Designing a minibinder against a putative pre-16S rRNA nuclease

The target is a putative pre-16S rRNA nuclease from Candidatus Daviesbacteria.

Target sequence: MKYLGVDFGLKKIGLAISEGSFATPFEVLHIKNKKDALQKILQVVEKEEINEIIMGLPDSGIRFKILKFANKLRLIASVKIVEETLTSHNAKRQMIETGLGKKKRTEEDAYSAALILQDYLDNL

Starting binder sequence: NENILKLFFSYMSAEILENIAEVVEVKLSRSKKKSKEEIKQIIVQVLQRYEPAFGGPEEEIDEENFDIDYFISQLENGGVDPRLIKRLKKLIQ

Co-folded model of the target and the binder:
């Protein structure tokens, strides 16, 4: 069973991957629009043979956009939504934005996706 | 297939039909070969993923007898963006 963890953002999408009980950061997608995001995620799903997408849902202003995008993703793979606390998600992103260089900041979106996926896997 | 698809499309909102059309477009754009059989397979796969609780088909759709023209007409009748439909038609040719 191969999983893809997704930390959705309007400009960047963090990805993590797992074949078992351990999630690892995989990639950060820089996206132009929702169609571009769908194309890039489909490419990863097909290439890495993903069985299930685990998508984080923060308590934030973009919840509706995430849910609408998840509905598109359900047409290409199985999707599970994982609720995030606003405090935990924002704290991680603040650390990335303020305490790290540009390269590390890009990698941290993939790390955030790995934390989302790992939490899901730990509660199976 | 006719009765299954007729029932399927009768419950579809324009938003759902647009999602289906967008995903089909993206999948067709990635194919290196676009035989008529491959196009039918892609469309049917997308339709089969729609859960029965939301009006999706509970029975297996027959890929070999799938009517691509009927599918396009249902998107048109359902109010899908004409520009998206035009792009789909080009990919299917």
């Amino acid at each position: 069973m191969k999983y893809l963890g997704v930390d959705f953002g309007l400009k960047k999408i963090g990805l993590a991957i797992s074949e078992g009980s351990f999630a690892t950061p995989f990639e950060v997608l820089h996206i132009k629009n929702k169609k571009d995001a769908l194309q890039k995620i489909l490419q990863v799903v097909e290439k890495e043979e993903i069985n299930e997408i685990i998508m984080g849902l923060p308590d934030s202003g973009i919840r509706f956009k995430i849910l609408k995008f998840a509905n598109k993703l359900r047409l290409i793979a199985s999707v599970k939504i994982v609720e995030e606390t606003l405090t935990s998600h924002n704290a991680k992103r603040q650390m990335i934005e303020t305490g790290l260089g540009k390269k590390k900041r890009t990698e941290e979106d993939a790390y955030s996706a790995a934390l989302i996926l790992q939490d899901y896997l730990d509660n199976l | 297939n006719e009765n299954i698809l007729k029932l399927f499309f009768s419950y579809m909102s324009a938003e759902i039909l647009e999602n289906i059309a967008e995903v089909v477009e993206v999948k067709l754009s990635r194919s290196k070969k676009k035989s008529k059989e491959e196009i039918k397979q892609i469309i049917v796969q997308v339709l089969q993923r729609y859960e029965p609780a939301f009006g999706g088909p509970e029975e297996e759709i027959d890929e070999e007898n799938f009517d691509i023209d009927y599918f396009i007409s249902q998107l048109e009748n359902g109010g899908v963006d004409p520009r998206l439909i035009k792009r789909l038609k080009k990919l299917i040719q």

All structures and effects on binding described here are computer predictions, not laboratory measurements.

We begin with I20M+R49W in the binder, and computed binding goes down sharply. The binder's Ile20, in helix 2, only grazes the target's Leu75. Its Arg49, in helix 3, hydrogen-bonds to the backbone of the target's Arg74 and Ala77 and rests against Leu75, Ile76 and Ala77. The variant has no reliable bound structure to inspect. Tryptophan probably cannot reproduce arginine's hydrogen bonds, though methionine may share the blame. The starting design remains our incumbent, the best so far.

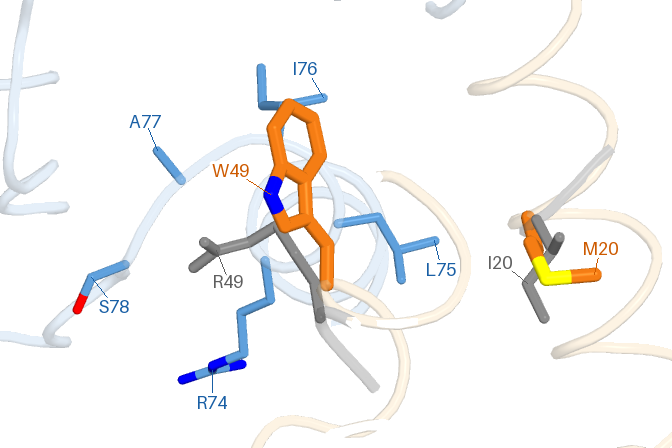
R49W and I20M, laid onto the earlier design's pose near target residues Arg74 to Ser78, with old side chains gray, new ones orange and target residues blue. Only one of the repeated predictions is pictured each time, with dashes for its possible hydrogen bonds; a bond that most other predictions lack is treated as absent in the text.

Next comes I20V, which is predicted to improve binding. Valine is smaller than isoleucine, yet it sits properly against the target's Leu75. The binder's Ala53 and Phe54 also reach the target's Arg74, and Phe54 meets Asn71, while Arg49 lets go of Ile76. Perhaps the smaller side chain lets the helices settle more closely. Val20 enters the incumbent.

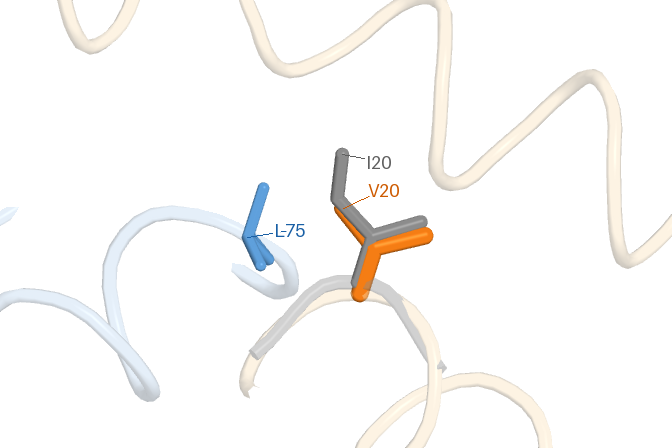
I20V beside the target's Leu75.

With N19Q+V20I, computed binding falls steeply. In helix 2, the binder's Gln19 still touches the target's Lys72 but lacks the hydrogen bond Asn19 made, and the restored Ile20 again only brushes Leu75. The longer amide may be poorly placed, but this round also undoes the previous gain, so we cannot separate the effects. We keep Asn19 and Val20.

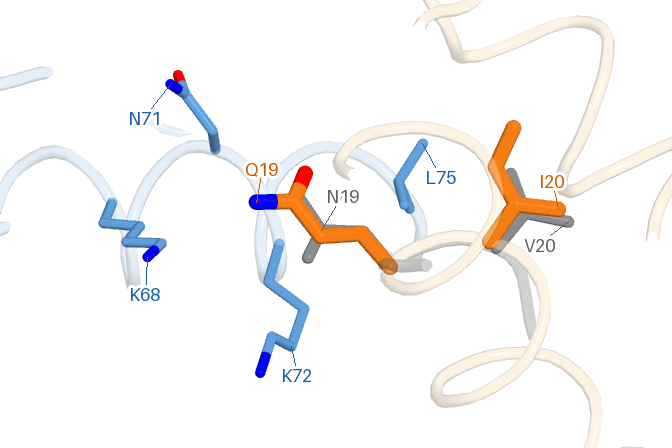
N19Q and V20I with the target's Lys68, Asn71, Lys72 and Leu75.

Now take R49L, which is predicted to impair binding severely. Leucine lies against the target's Leu75 and Ile76 but cannot hydrogen-bond to the backbone of Arg74 and Ala77. Here a target helix ends, and helix ends typically expose carbonyl oxygens that welcome a positively charged donor. This lone substitution suggests that hydrophobic contact cannot replace those bonds, and Arg49 stays.

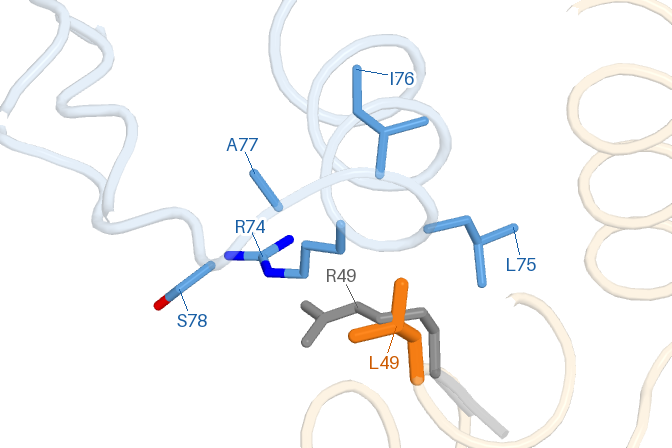
R49L with target residues Arg74 to Ser78.

For R49N+R83K, computed binding goes down. The binder's Asn49 touches the target's Leu75 and hydrogen-bonds to its backbone, replacing arginine's bonds to Arg74 and Ala77. The binder's Ala53 and Phe54 lose their contacts too. Position 83, in helix 5, has no lasting contact either way. Retaining a hydrogen bond may explain why the loss is milder than with leucine, but the incumbent holds.

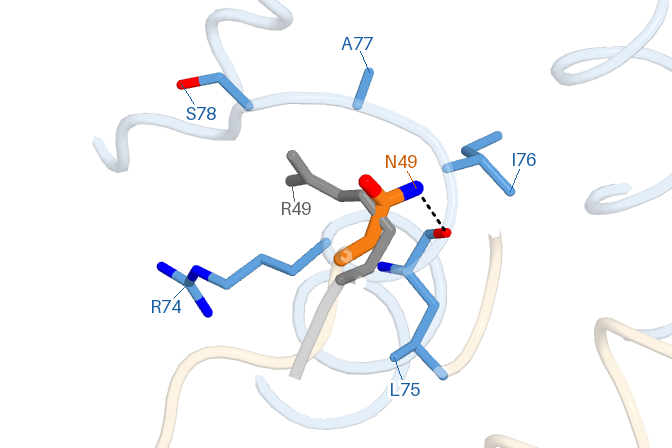
R49N with target residues Arg74 to Ser78.

The substitution P52K leaves computed binding essentially unchanged. Neither proline nor lysine at this helix 3 position engages the target. The binder's Val20 slips off the target's Leu75 while Arg49 picks up Ile76, so the Val20 contact may be dispensable in itself. Pro52 is retained.

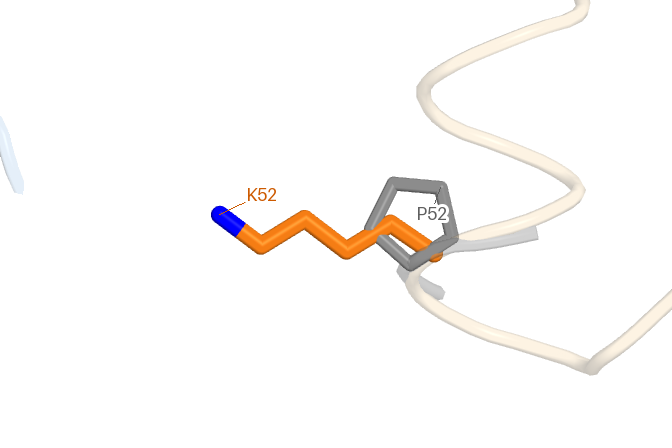
P52K, with no target residue close enough to draw.

Then we have E25M+K27R+F54D, and computed binding drops a long way. In helix 2, the binder's Met25 touches the target's Lys35 where Glu25 formed a salt bridge. Lys27 lay against the target's Leu42 and paired with Glu46, but Arg27 hardly reaches either. In helix 3, Asp54 gives up the phenylalanine's contacts with Asn71 and Arg74. Any of these losses could matter, and none of the substitutions is kept.

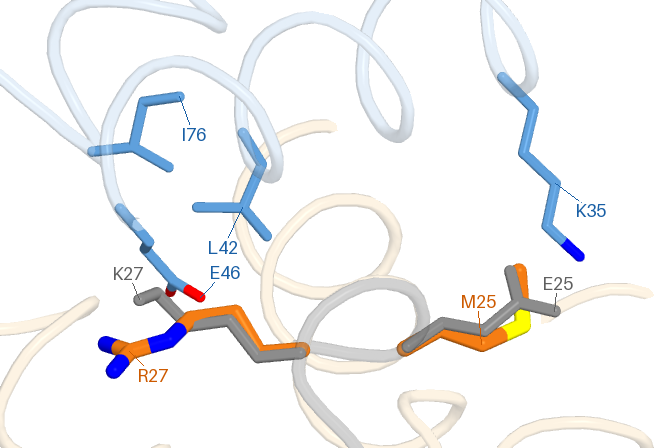
K27R and E25M with the target's Lys35, Leu42, Glu46 and Ile76.

On its own, E25I is predicted to impair binding. The salt bridge to the target's Lys35 disappears, and isoleucine finds no stable partner. The binder's Asn19 also loses its hydrogen bond to Lys72. As with methionine, a neutral side chain seems a poor match for the lysine's charge, so Glu25 stays.

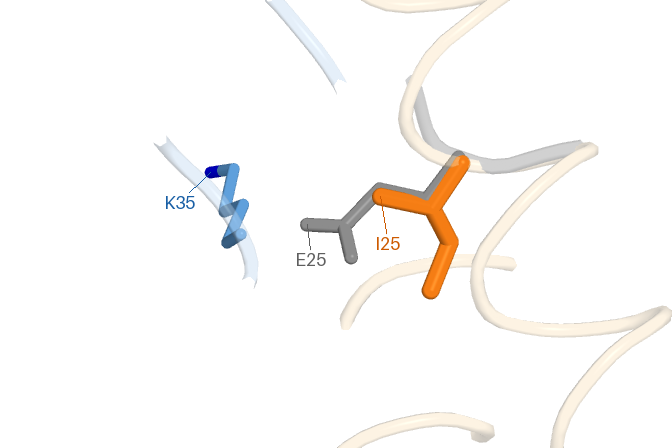
E25I near the target's Lys35.

We turn to K27Y+F54Y, and computed binding goes up. The binder's Tyr27 keeps contact with the target's Leu42 but gives up the salt bridge to Glu46. Tyr54 stays against Asn71, adds a hydrogen bond to its backbone, and shifts from Arg74 to Leu75. Tyrosine offers both a ring for hydrophobic surfaces and a hydroxyl for polar partners, which plausibly suits these sites. A salt bridge also appears between the binder's Glu15 and the target's Lys68. We cannot credit either tyrosine alone, and both join the incumbent.

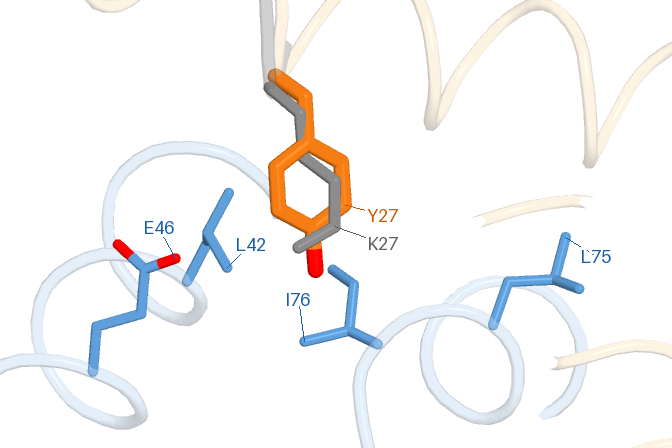
K27Y with the target's Leu42, Glu46, Leu75 and Ile76.

The combination V23L+S29L+A53R is predicted to impair binding heavily. In the incumbent, the binder's Val23 in helix 2 sits against the target's Leu75, Ser29 skims Lys35 and Gln39, and Ala53 in helix 3 meets Arg74. No dependable complex emerges for the variant. Leu23 might crowd the interface, and Arg53 would bring positive charge beside the target's arginine, but these are guesses. The incumbent stands.

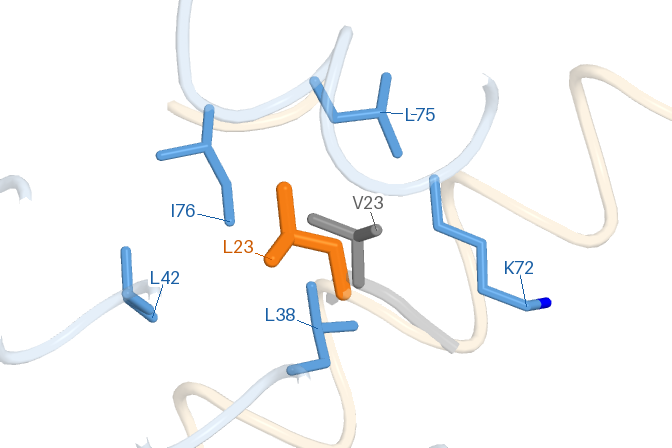
V23L with the target's Leu38, Leu42, Lys72, Leu75 and Ile76.

With V23S+V46I+R49L, computed binding again goes down sharply. All these binder positions, including Val46 in helix 3, touch the target's Leu75 in the incumbent, and the variant cannot be placed with confidence. R49L was already costly alone, so we learn little about polar Ser23 or bulkier Ile46. Nothing is carried forward.

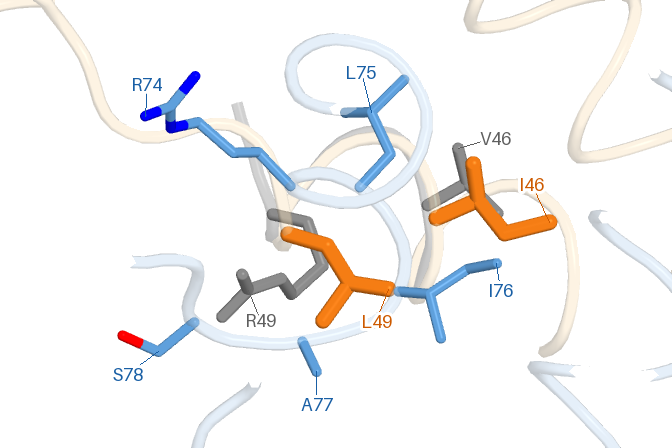
R49L and V46I, laid onto the earlier design's pose near target residues Arg74 to Ser78.

Our next round, S29L+Y50F+N65A, is predicted to improve binding. Like the serine before it, the binder's Leu29 only skims the target's Lys35 and Gln39. Phe50 in helix 3 grazes Leu75 as tyrosine did, and loop position 65 remains out of contact. Elsewhere, the binder's Val26 gains the target's Leu42, while Glu15 loses its salt bridge to Lys68. These contacts do not clearly explain the gain. The whole set enters the incumbent.

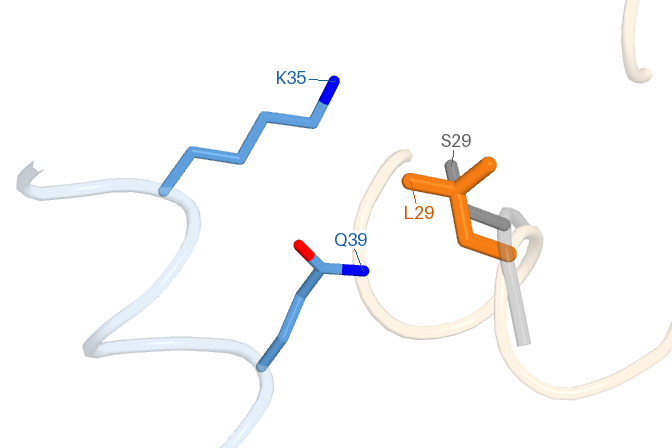
S29L near the target's Lys35 and Gln39.

For S13T+E60K+I61L, computed binding holds about level. These binder loop positions make no lasting contact with the target before or after, which may be why even a charge reversal is tolerated. We keep the incumbent.

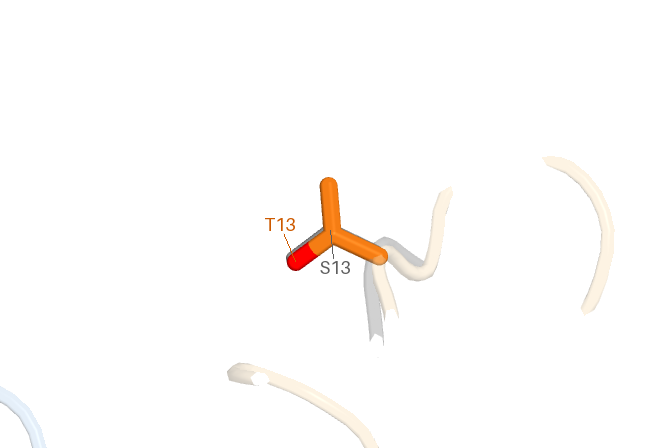
S13T, with no target residue close enough to draw.

Trying A14P makes no appreciable difference to computed binding. The position lies at the start of the binder's helix 2, where proline is often tolerated, and neither residue engages the target. The binder's Glu22 gains some contact with the target's Lys72, and Glu25 loses some with Lys35. Ala14 stays.

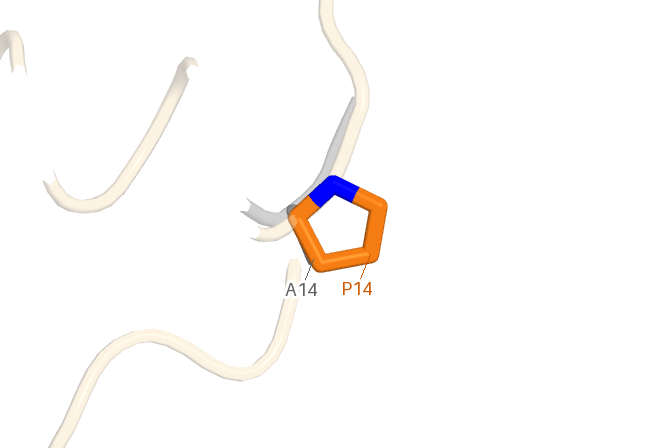
A14P, with no target residue close enough to draw.

Now consider N19Q+R30E, for which computed binding plunges. Once more, the binder's Gln19 misses the hydrogen bond to the target's Lys72. Arg30, in helix 2, lay along the target's Leu42, Gln43 and Glu46 and formed a salt bridge with Glu46. Glu30 hydrogen-bonds to Gln39 and Gln43 instead, but puts negative charge near that glutamate. The binder's Arg49 also trades its usual backbone partners for Ile76. The new bonds apparently cannot make up for the losses, and both substitutions are dropped.

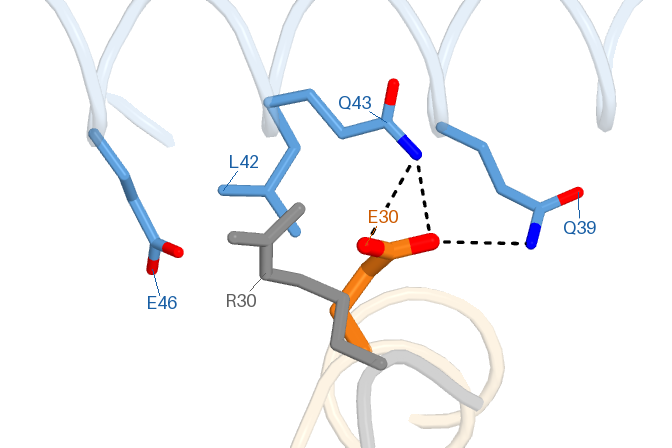
R30E with the target's Gln39, Leu42, Gln43 and Glu46.

The set R49N+Y70A+N77E is predicted to impair binding. As before, the binder's Asn49 hydrogen-bonds to the backbone of the target's Leu75 in place of Arg74 and Ala77. The binder's Ala53 loses Arg74, and Tyr54 loses Asn71. Binder positions 70 and 77, in helix 4, stay out of contact, so the shorter side chain at 49 is the likeliest cause. The incumbent is unchanged.

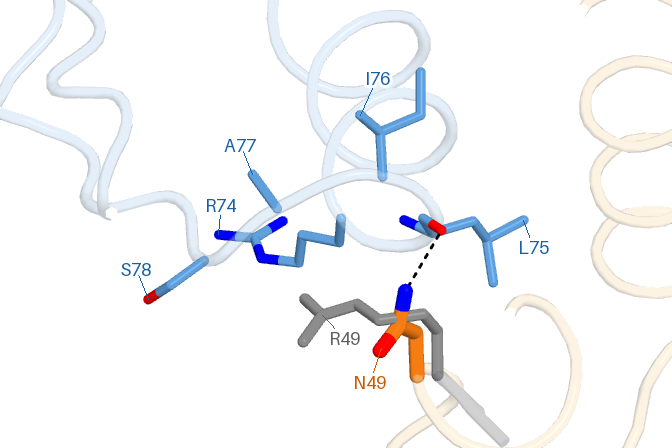
R49N with target residues Arg74 to Ser78.

With E22D+Y27Q+R49V, computed binding goes down drastically. In the incumbent, the binder's Glu22 in helix 2 forms a salt bridge with the target's Lys72, and Tyr27 covers Leu42 and Ile76. The variant shortens the acid, removes the ring and takes away Arg49's hydrogen-bonding group. With no credible bound structure, we cannot apportion the loss, and we adopt none of it.

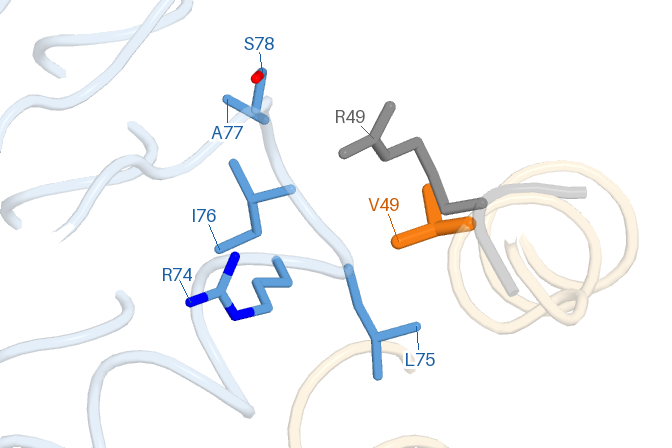
R49V, laid onto the earlier design's pose near target residues Arg74 to Ser78.

Next, V23G+R30K+A53G is predicted to impair binding greatly. The glycines remove the binder side chains that met the target's Leu75 and Arg74, and may loosen their helices. Lys30 keeps the charge that paired with the target's Glu46, though with less reach. Again the complex is too uncertain to show which change matters, and the incumbent remains.

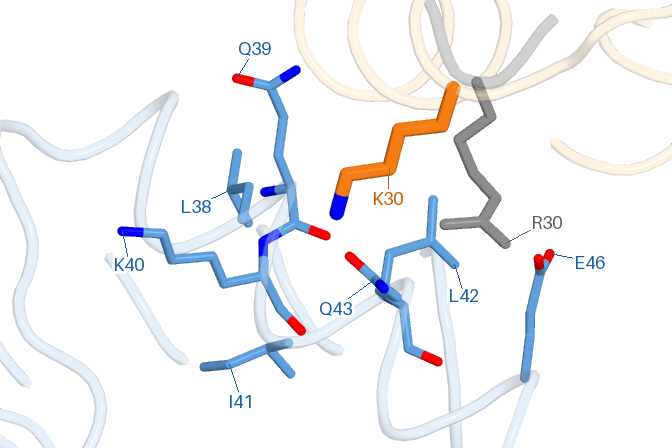
R30K, laid onto the earlier design's pose near target residues Leu38 to Gln43 and Glu46.

With K32P, computed binding stays about the same. This binder loop position has no persistent target contact as lysine or as proline, so a neutral outcome is unsurprising. Lys32 is kept.

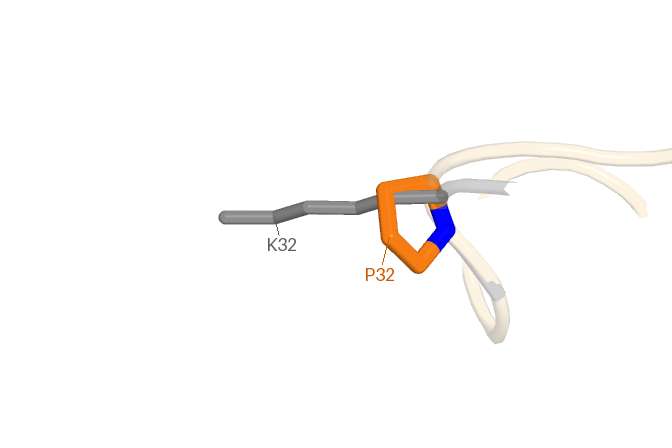
K32P, with no target residue close enough to draw.

The best design overall therefore carries I20V+K27Y+S29L+Y50F+F54Y+N65A. Its computed binding is far better than that of the starting design, and its interface is predicted with confidence.

Final binder sequence: NENILKLFFSYMSAEILENVAEVVEVYLLRSKKKSKEEIKQIIVQVLQRFEPAYGGPEEEIDEEAFDIDYFISQLENGGVDPRLIKRLKKLIQ

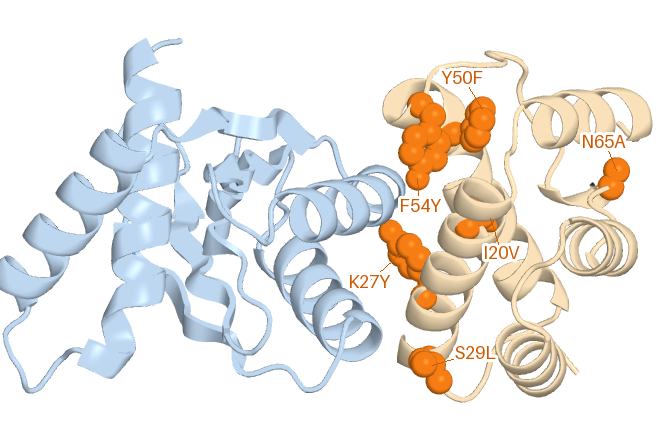
The whole final complex, with the target pale blue, the binder pale orange and the side chains that differ from the start as orange spheres.

So what does this target want? The predictions favor a binder whose helices 2 and 3 cover its hydrophobic surface. The binder's Val23, Val46 and Tyr54 gather around the target's Leu75, while Val26 and Tyr27 cover Leu38, Leu42 and Ile76 between them. Small side chains appear to suit binder positions 20 and 53, with valine preferred to isoleucine at 20. The tyrosines at 27 and 54 are favored as a pair.

Around that surface, the predictions favor well-placed polar partners. The clearest case is the binder's Arg49, which hydrogen-bonds to the target's backbone at Arg74 and Ala77, and every variant replacing it has lower computed binding. The binder's Glu25 supplies an acid for the target's Lys35. On evidence from combined substitutions only, the binder's Asn19 and Glu22 suit the target's Lys72, and its Arg30 suits Glu46.

The predictions argue against hydrophobic residues at binder positions 25 and 49, and more tentatively against glutamine at 19, an acid at 30 or 54, and departures from valine at 23 or alanine at 53. The binder's Arg87 still sits near the like charge of the target's Lys35, a possible liability that remains untested. Changes confined to positions away from the interface do little to computed binding.